The target is a DUF4097 domain-containing protein from Collinsella stercoris.

Target sequence: MPASFTGEIEVHSDSGDVVAADVRELAGLFASTSNGDVIAKNVSATKLDAINENGDTLLSGVESEAILATNFNGDISLGGATARKAQVVNENGDIMLVDMSLKSALTCNSVNGHISAQRLDVVTSSVENANGALEA

Starting antibody Fv, with heavy (HC) and light (LC) chains each numbered sequentially: VH: QVQLKQSGPGLVQPSQSLSITCTVSGFSHRVMAVHWVRQSPGKGLEWLGLIVSEVFPPYSPAFISRLSISEDNSKSQVFFKMNSLQADDTAIYFCARKERGGSFREMHYWGQGTSVTVSS VL: DIVMTQSQKFMSTTVGDRVSITCKASQNINNYFAWYQQKPGQSPKLLIYSASTRYTGVPDRFTGSGSGTDFTLTISNMQSEDLADYFCQQYYTTSPMTFGGGTKLEIK

The predicted pose of the binder on its target:
Amino acid sequence: MPASFTGEIEVHSDSGDVVAADVRELAGLFASTSNGDVIAKNVSATKLDAINENGDTLLSGVESEAILATNFNGDISLGGATARKAQVVNENGDIMLVDMSLKSALTCNSVNGHISAQRLDVVTSSVENANGALEA
Amino acid sequence: QVQLKQSGPGLVQPSQSLSITCTVSGFSHRVMAVHWVRQSPGKGLEWLGLIVSEVFPPYSPAFISRLSISEDNSKSQVFFKMNSLQADDTAIYFCARKERGGSFREMHYWGQGTSVTVSS
Amino acid sequence: DIVMTQSQKFMSTTVGDRVSITCKASQNINNYFAWYQQKPGQSPKLLIYSASTRYTGVPDRFTGSGSGTDFTLTISNMQSEDLADYFCQQYYTTSPMTFGGGTKLEIK
Repeated sequence: MPASFTGEIEVHSDSGDVVAADVRELAGLFASTSNGDVIAKNVSATKLDAINENGDTLLSGVESEAILATNFNGDISLGGATARKAQVVNENGDIMLVDMSLKSALTCNSVNGHISAQRLDVVTSSVENANGALEA
Repeated sequence: QVQLKQSGPGLVQPSQSLSITCTVSGFSHRVMAVHWVRQSPGKGLEWLGLIVSEVFPPYSPAFISRLSISEDNSKSQVFFKMNSLQADDTAIYFCARKERGGSFREMHYWGQGTSVTVSS
Repeated sequence: DIVMTQSQKFMSTTVGDRVSITCKASQNINNYFAWYQQKPGQSPKLLIYSASTRYTGVPDRFTGSGSGTDFTLTISNMQSEDLADYFCQQYYTTSPMTFGGGTKLEIK
């Protein structure tokens, strides 16, 4: 049987920032807050979930297989990400994607926000918004 | 209270470089979007560029060849550098940043401005 | 680049008046639009974003309206502290974002 890498970090807050920096070789990073920022910098994890209600989400210099970033109010920024796939969903706010290298797919949706994307290297992409501009 | 404080030279010779430091206080050291904007009598307000954390965001196409924006999050500082200044680069240079939860394209807090004169 | 045009460079007014400042975008920018106030020797100060939403602490007498290409800042019951330069800005495109040339309010 292949070796299992176990090392999950779960950080959940109601009203504070969640920050993960310089953490490597995780099986999962699960970070959430209701009122604050979610920040992951220089992280490698097989699965990376960033869930925010009211605040900003920043993922910078991340290596993963699957990235999920979900926000309701505020901005999502991904910069320098290497993964197999990423899903980025925002309700009320902007999405900025820069220097993304994905072996498979990007799914990016915003209901009430601008989507700005630059230097994307992906196999397939689905980028949609209802009430904003797309800028590539 | 949130404050953006700018430092940098007031007089620059032609062809020299301009360097301005914007120090943000009143937030945690986590970086949020910081813009650079200049204001001159002939051209009004001009957006120059934006940085979001360590991600290099777009610069204005008119300035991309001579503009560099960088940061040191541990000191809550953003650094603006522009090369090859000429007389028409004489302006007041501002840093500005978004509010928590606001759009990264909005400029809610502004620095005091750095008045830059490029003498012939 | 999206050109933002404020056709009136100067406007004369008196305390208590209703003043309207207009700004026109060279293309549809939806509501990705802001108004700034700037007093002499000071930095710009955000008044209105998303075309019609007042920023925190902005008095109710400031009203933003419009969408698409035509935008208006209305100041009802003009006060002496409202004498300033007013700039419009589009943020529909990030590179670059652009500003109008400004409108200066003066007392008659």

All structures and effects on binding are computed rather than measured.

## Variant 1: HC position 58

HC P58->I is predicted to weaken binding. In the starting design, this CDR-H2 proline rests against target Q118. The variant cannot be placed reliably on the target, so its contacts are unknown, but proline's rigid ring may help shape the loop. The starting design remains the running best.

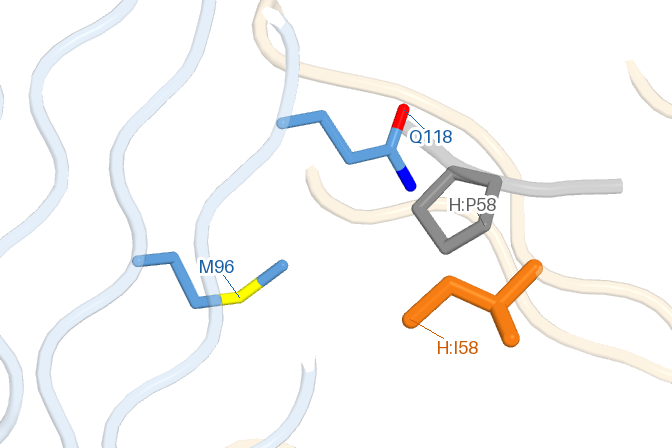
HC P58->I near target M96 and Q118, with the old side chain gray, the new one orange and target residues blue. The close-ups each come from a single predicted structure, whose polar contacts are dashed; a bond that most other predictions lack is treated as absent in the text.

## Variant 2: HC positions 50 and 56

HC L50->R with HC F56->E leaves predicted binding essentially unchanged. Either residue at HC 50 only grazes target M96. HC E56 forms a salt bridge with target R119 but also approaches the acidic target D99, so attraction and repulsion may cancel. HC F104 gains contacts elsewhere, without net benefit. Neither mutation is kept.

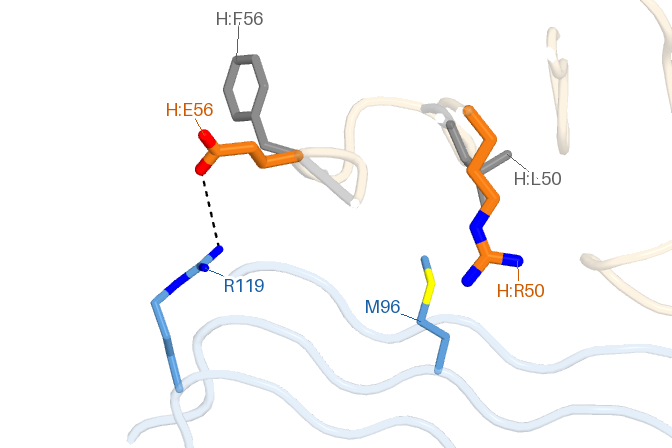
HC F56->E and L50->R with target M96 and R119.

## Variant 3: HC position 101 and LC position 32

Predicted affinity is lower with HC G101->H and LC Y32->T, and both are discarded. In the running best, the HC G101 backbone hydrogen-bonds to target D56, while LC Y32 bonds to the backbone of target N131 and lies against G132. Threonine is probably too short to match the tyrosine's reach, although the new pose is uncertain and either mutation could be responsible.

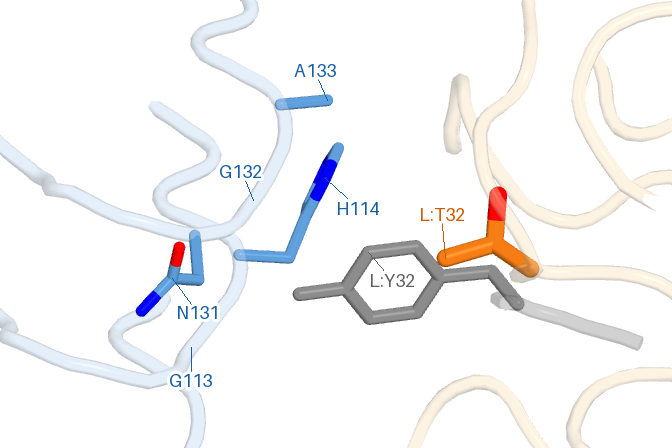
LC Y32->T beside target H114, N131 and G132.

## Variant 4: HC positions 55 and 57, LC position 93

Together, HC V55->A, HC P57->V and LC T93->V are predicted to impair binding and are dropped. Originally, HC V55 touches target G79 and V98, HC P57 meets target M96, and LC T93 just reaches target E135. No dependable pose emerges, but a smaller side chain and a lost proline could loosen the nonpolar contact made by CDR-H2.

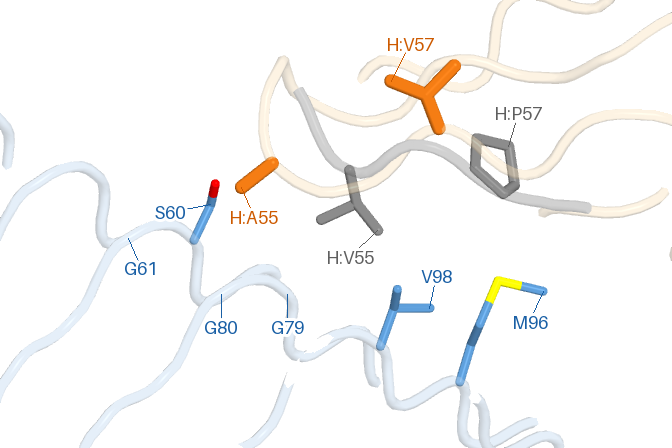
HC V55->A and P57->V near target G79, M96 and V98.

## Variant 5: HC position 53

HC S53->V is predicted to be tolerated, with no clear gain. A hydrogen bond to target K41 gives way to nonpolar contact with target L58, apparently an even trade. The running best keeps serine.

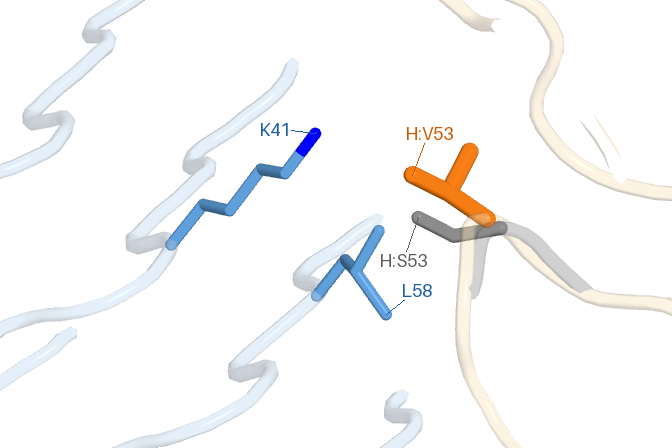
HC S53->V with target K41 and L58.

## Variant 6: HC position 102 and LC position 92

Predicted binding is about the same after HC G102->V and LC Y92->Q. HC 102 stays at the margin of the interface. LC 92 loses its backbone hydrogen bond to target H114 and its close fit against A133. New contacts elsewhere, HC R100 with target G36 and LC S95 with target E135, may compensate. The pair is not adopted.

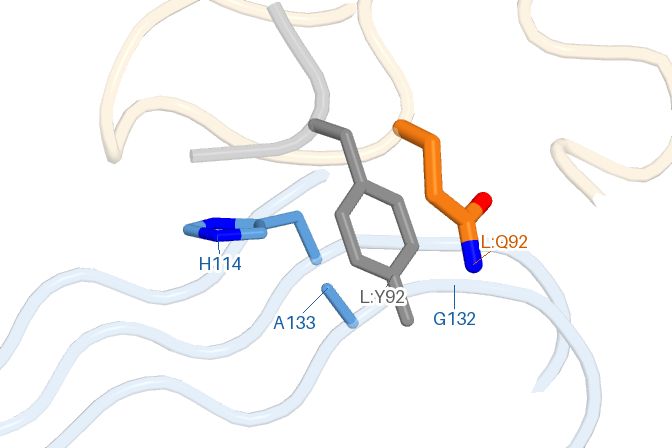
LC Y92->Q near target H114, G132 and A133.

## Variant 7: HC position 104 and LC position 93

HC F104->P with LC T93->S is predicted to be severely damaging and is rejected. HC F104, in CDR-H3, lies across target D75, D94 and M96 and makes a backbone hydrogen bond to D75. Proline removes the aromatic ring and the backbone NH, making it a likelier cause than the mild change at peripheral LC 93. This remains an inference, since the variant has no reliable pose.

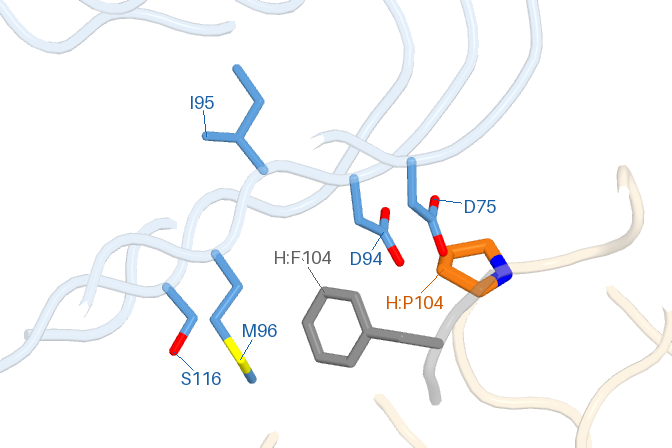
HC F104->P, overlaid on the earlier design's pose, with target D75, D94 and M96.

## Variant 8: HC positions 101 and 102

HC G101->E and G102->R together have little effect on predicted affinity and are not retained. Both new residues merely skim the surface around target D56, and the arginine forms no salt bridge. The backbone hydrogen bond from HC 101 to target D56 disappears, perhaps offset by one from LC S95 to target E135.

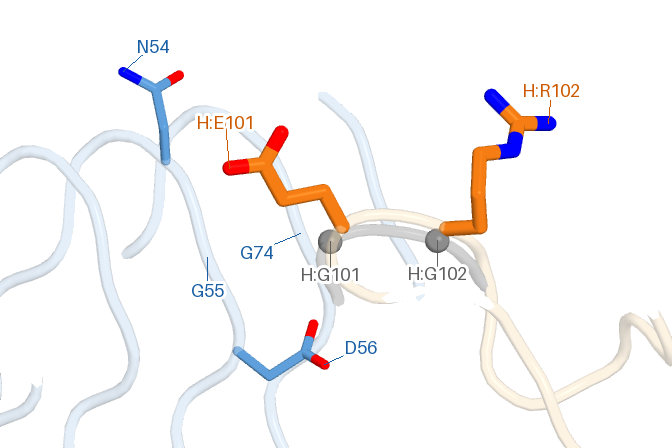
HC G101->E and G102->R near target N54, G55, D56 and G74.

## Variant 9: HC position 31

HC V31->I is predicted to strengthen binding. Valine in this CDR-H1 position scarcely reaches target L58, whereas isoleucine fits against target D37, I39, D56 and L58. The extra carbon appears to fill space beside the hydrophobic I39 and L58, outweighing a lost hydrogen bond between HC G101 and target D56. This variant becomes the running best.

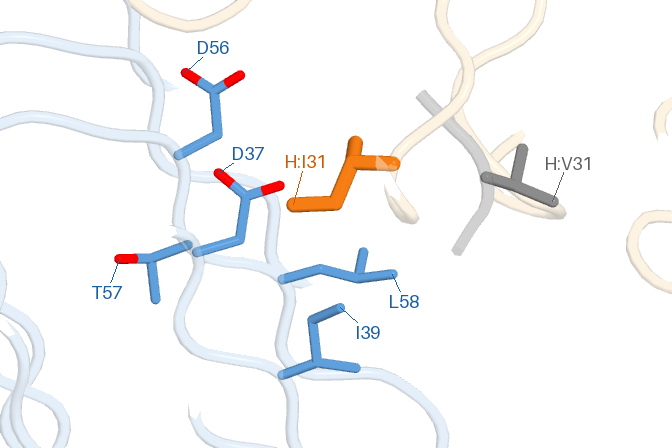
HC V31->I with target D37, I39, D56 and L58.

## Variant 10: HC positions 55 and 105, LC position 93

Predicted affinity is higher with HC V55->L, HC R105->Y and LC T93->S, and all three carry forward. At HC 55, leucine exchanges contact with target V98 for L58, S77 and G79. HC Y105 gives up arginine's salt bridge to target D94 and instead lies against D94 and H114. LC 93 draws back from target E135, while the backbones of HC F56 and G101 gain hydrogen bonds to target R119 and D56, respectively. Broader packing may explain the gain, but no mutation is isolated.

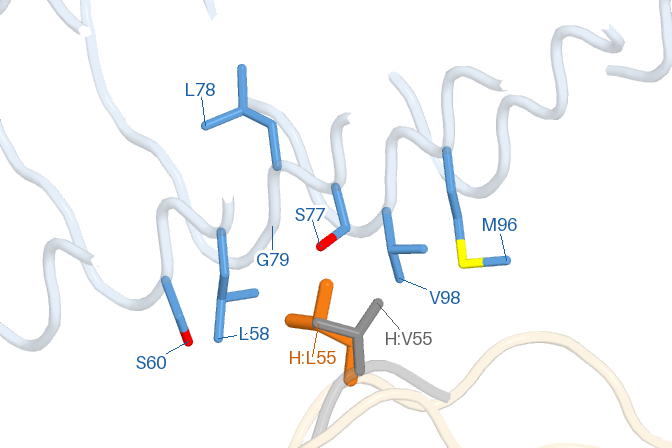
HC V55->L near target L58, S77, G79 and V98.

## Variant 11: HC positions 29 and 54

HC H29->S with HC E54->D is predicted to improve binding, giving a new running best. Serine hydrogen-bonds to target D37, which histidine hardly touched. The shorter acid at HC 54 trades a salt bridge with target K41 for a hydrogen bond to target S60. Elsewhere, LC S95 regains its bond to target E135 and LC Y32 loses some contact. Short polar groups may suit these sites, though their contributions cannot be separated.

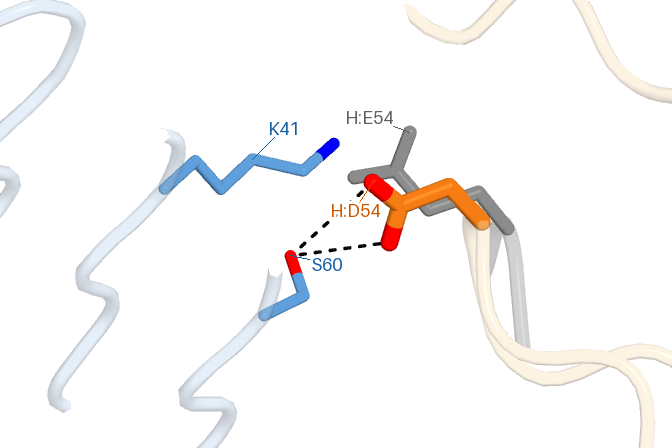
HC E54->D with target K41 and S60.

## Variant 12: HC positions 29, 30 and 54

Predicted binding is much weaker with HC S29->Y, R30->K and D54->Y, so none is kept. The tyrosines touch target D37 and S60 but lose the hydrogen bonds to them, although HC Y54 gains one to target K41. HC K30 preserves the salt bridge to target D17 but lacks arginine's contact with target V19 and I39. Added bulk and conserved charge seem to be poor substitutes for the previous fit.

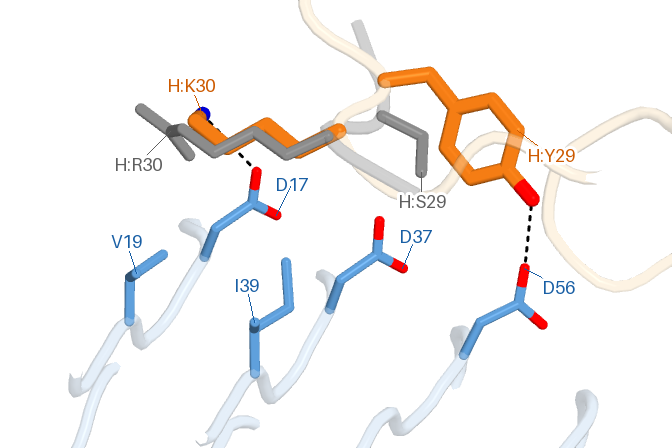
HC R30->K and S29->Y near target D17, V19, D37 and I39.

## Variant 13: HC positions 54, 101 and 104

HC D54->N, G101->D and F104->D are predicted to impair binding greatly, and the running best stands. The replaced HC D54 and G101 hydrogen-bond to target S60 and D56, while HC F104 covers target D75, I76, S77, D94 and M96. The new complex cannot be modelled with confidence. Plausibly, losing the ring and adding acids near target D56, D75 and D94 replaces packing with repulsion.

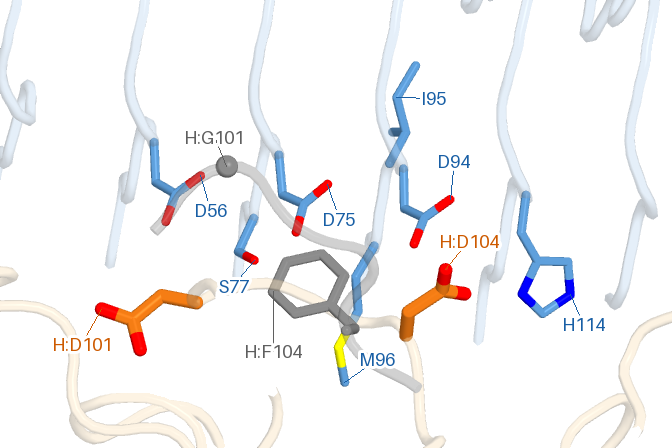
HC F104->D and G101->D with target D56, D75, D94 and M96.

## Variant 14: HC positions 53, 104 and 105

Combining HC S53->T, F104->Y and Y105->P lowers predicted affinity, and the set is discarded. Threonine reaches target L58, but HC 104 and 105 no longer hold steady contact. HC K98 also loses its salt bridge to target D56, and HC S103 its hydrogen bond to target D94. Much of CDR-H3 appears to disengage, whether through the proline, the added hydroxyl at HC 104 or both.

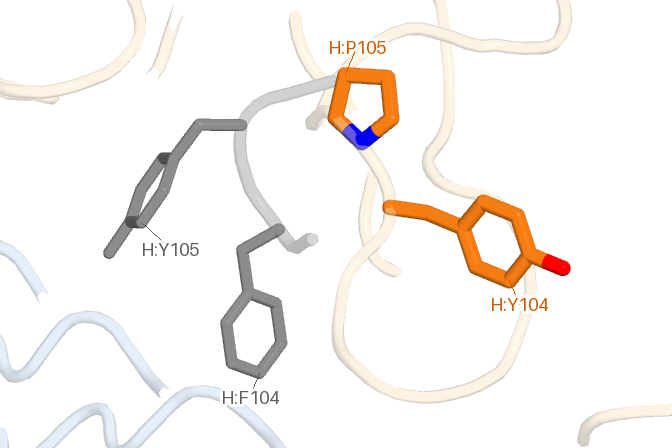
HC F104->Y and Y105->P, with the old binder overlaid on the new pose and no target residue near enough to draw.

## Variant 15: HC positions 31 and 105

Restoring starting residues through HC I31->V and Y105->R is predicted to weaken binding sharply, so neither reversal is kept. Valine loses contact with target L58. Arginine recovers the salt bridge to target D94 but leaves M96, and LC Y92 loses its backbone bond to target H114. Taken together, the pair suggests that packing is worth more here than the restored charge pair.

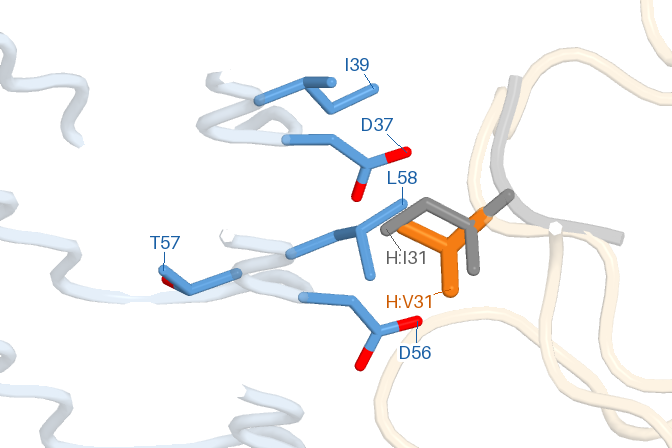
HC I31->V with target D37, I39, D56 and L58.

## Final design

Variant 11 is the overall best, with predicted binding far stronger than that of the starting design. It carries HC H29->S, V31->I, E54->D, V55->L and R105->Y, plus LC T93->S.

Final sequence: VH: QVQLKQSGPGLVQPSQSLSITCTVSGFSSRIMAVHWVRQSPGKGLEWLGLIVSDLFPPYSPAFISRLSISEDNSKSQVFFKMNSLQADDTAIYFCARKERGGSFYEMHYWGQGTSVTVSS VL: DIVMTQSQKFMSTTVGDRVSITCKASQNINNYFAWYQQKPGQSPKLLIYSASTRYTGVPDRFTGSGSGTDFTLTISNMQSEDLADYFCQQYYSTSPMTFGGGTKLEIK

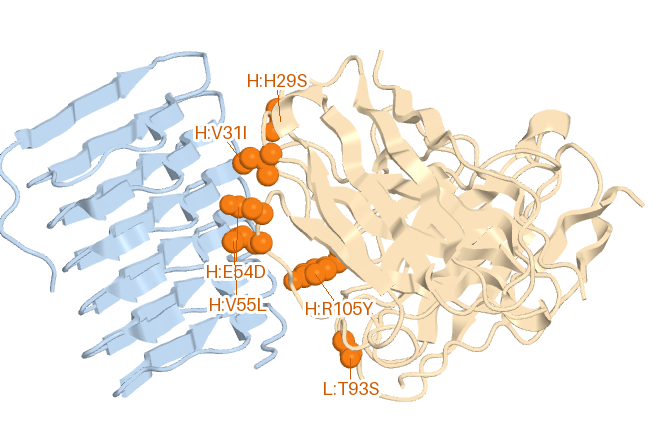
The final complex, with the target pale blue, the binder pale orange and side chains that differ from the start as orange spheres.

The predictions favor nonpolar coverage of the target's strands: isoleucine at HC 31 against target I39 and L58, leucine at HC 55 against L58, and aromatic HC F104 and Y105 over target D94 and M96. Only the isoleucine's benefit is isolated by a single mutation.

Around this core, they favor short hydrogen-bonding side chains at HC 29 and 54. The best design also keeps basic HC R30, K98 and R100 facing target D17, D37, D56 and D75, and LC Y32, T94 and S95 hydrogen-bonded to the target loop from N131 to E135. HC 53 and 102 appear permissive.

The predictions disfavor replacing HC P58 with isoleucine. On the less direct evidence of combined mutations, they also argue against proline at HC 104 or 105, an acid at HC 104, bulky rings at HC 29 and 54, and smaller side chains at HC 55 or LC 32.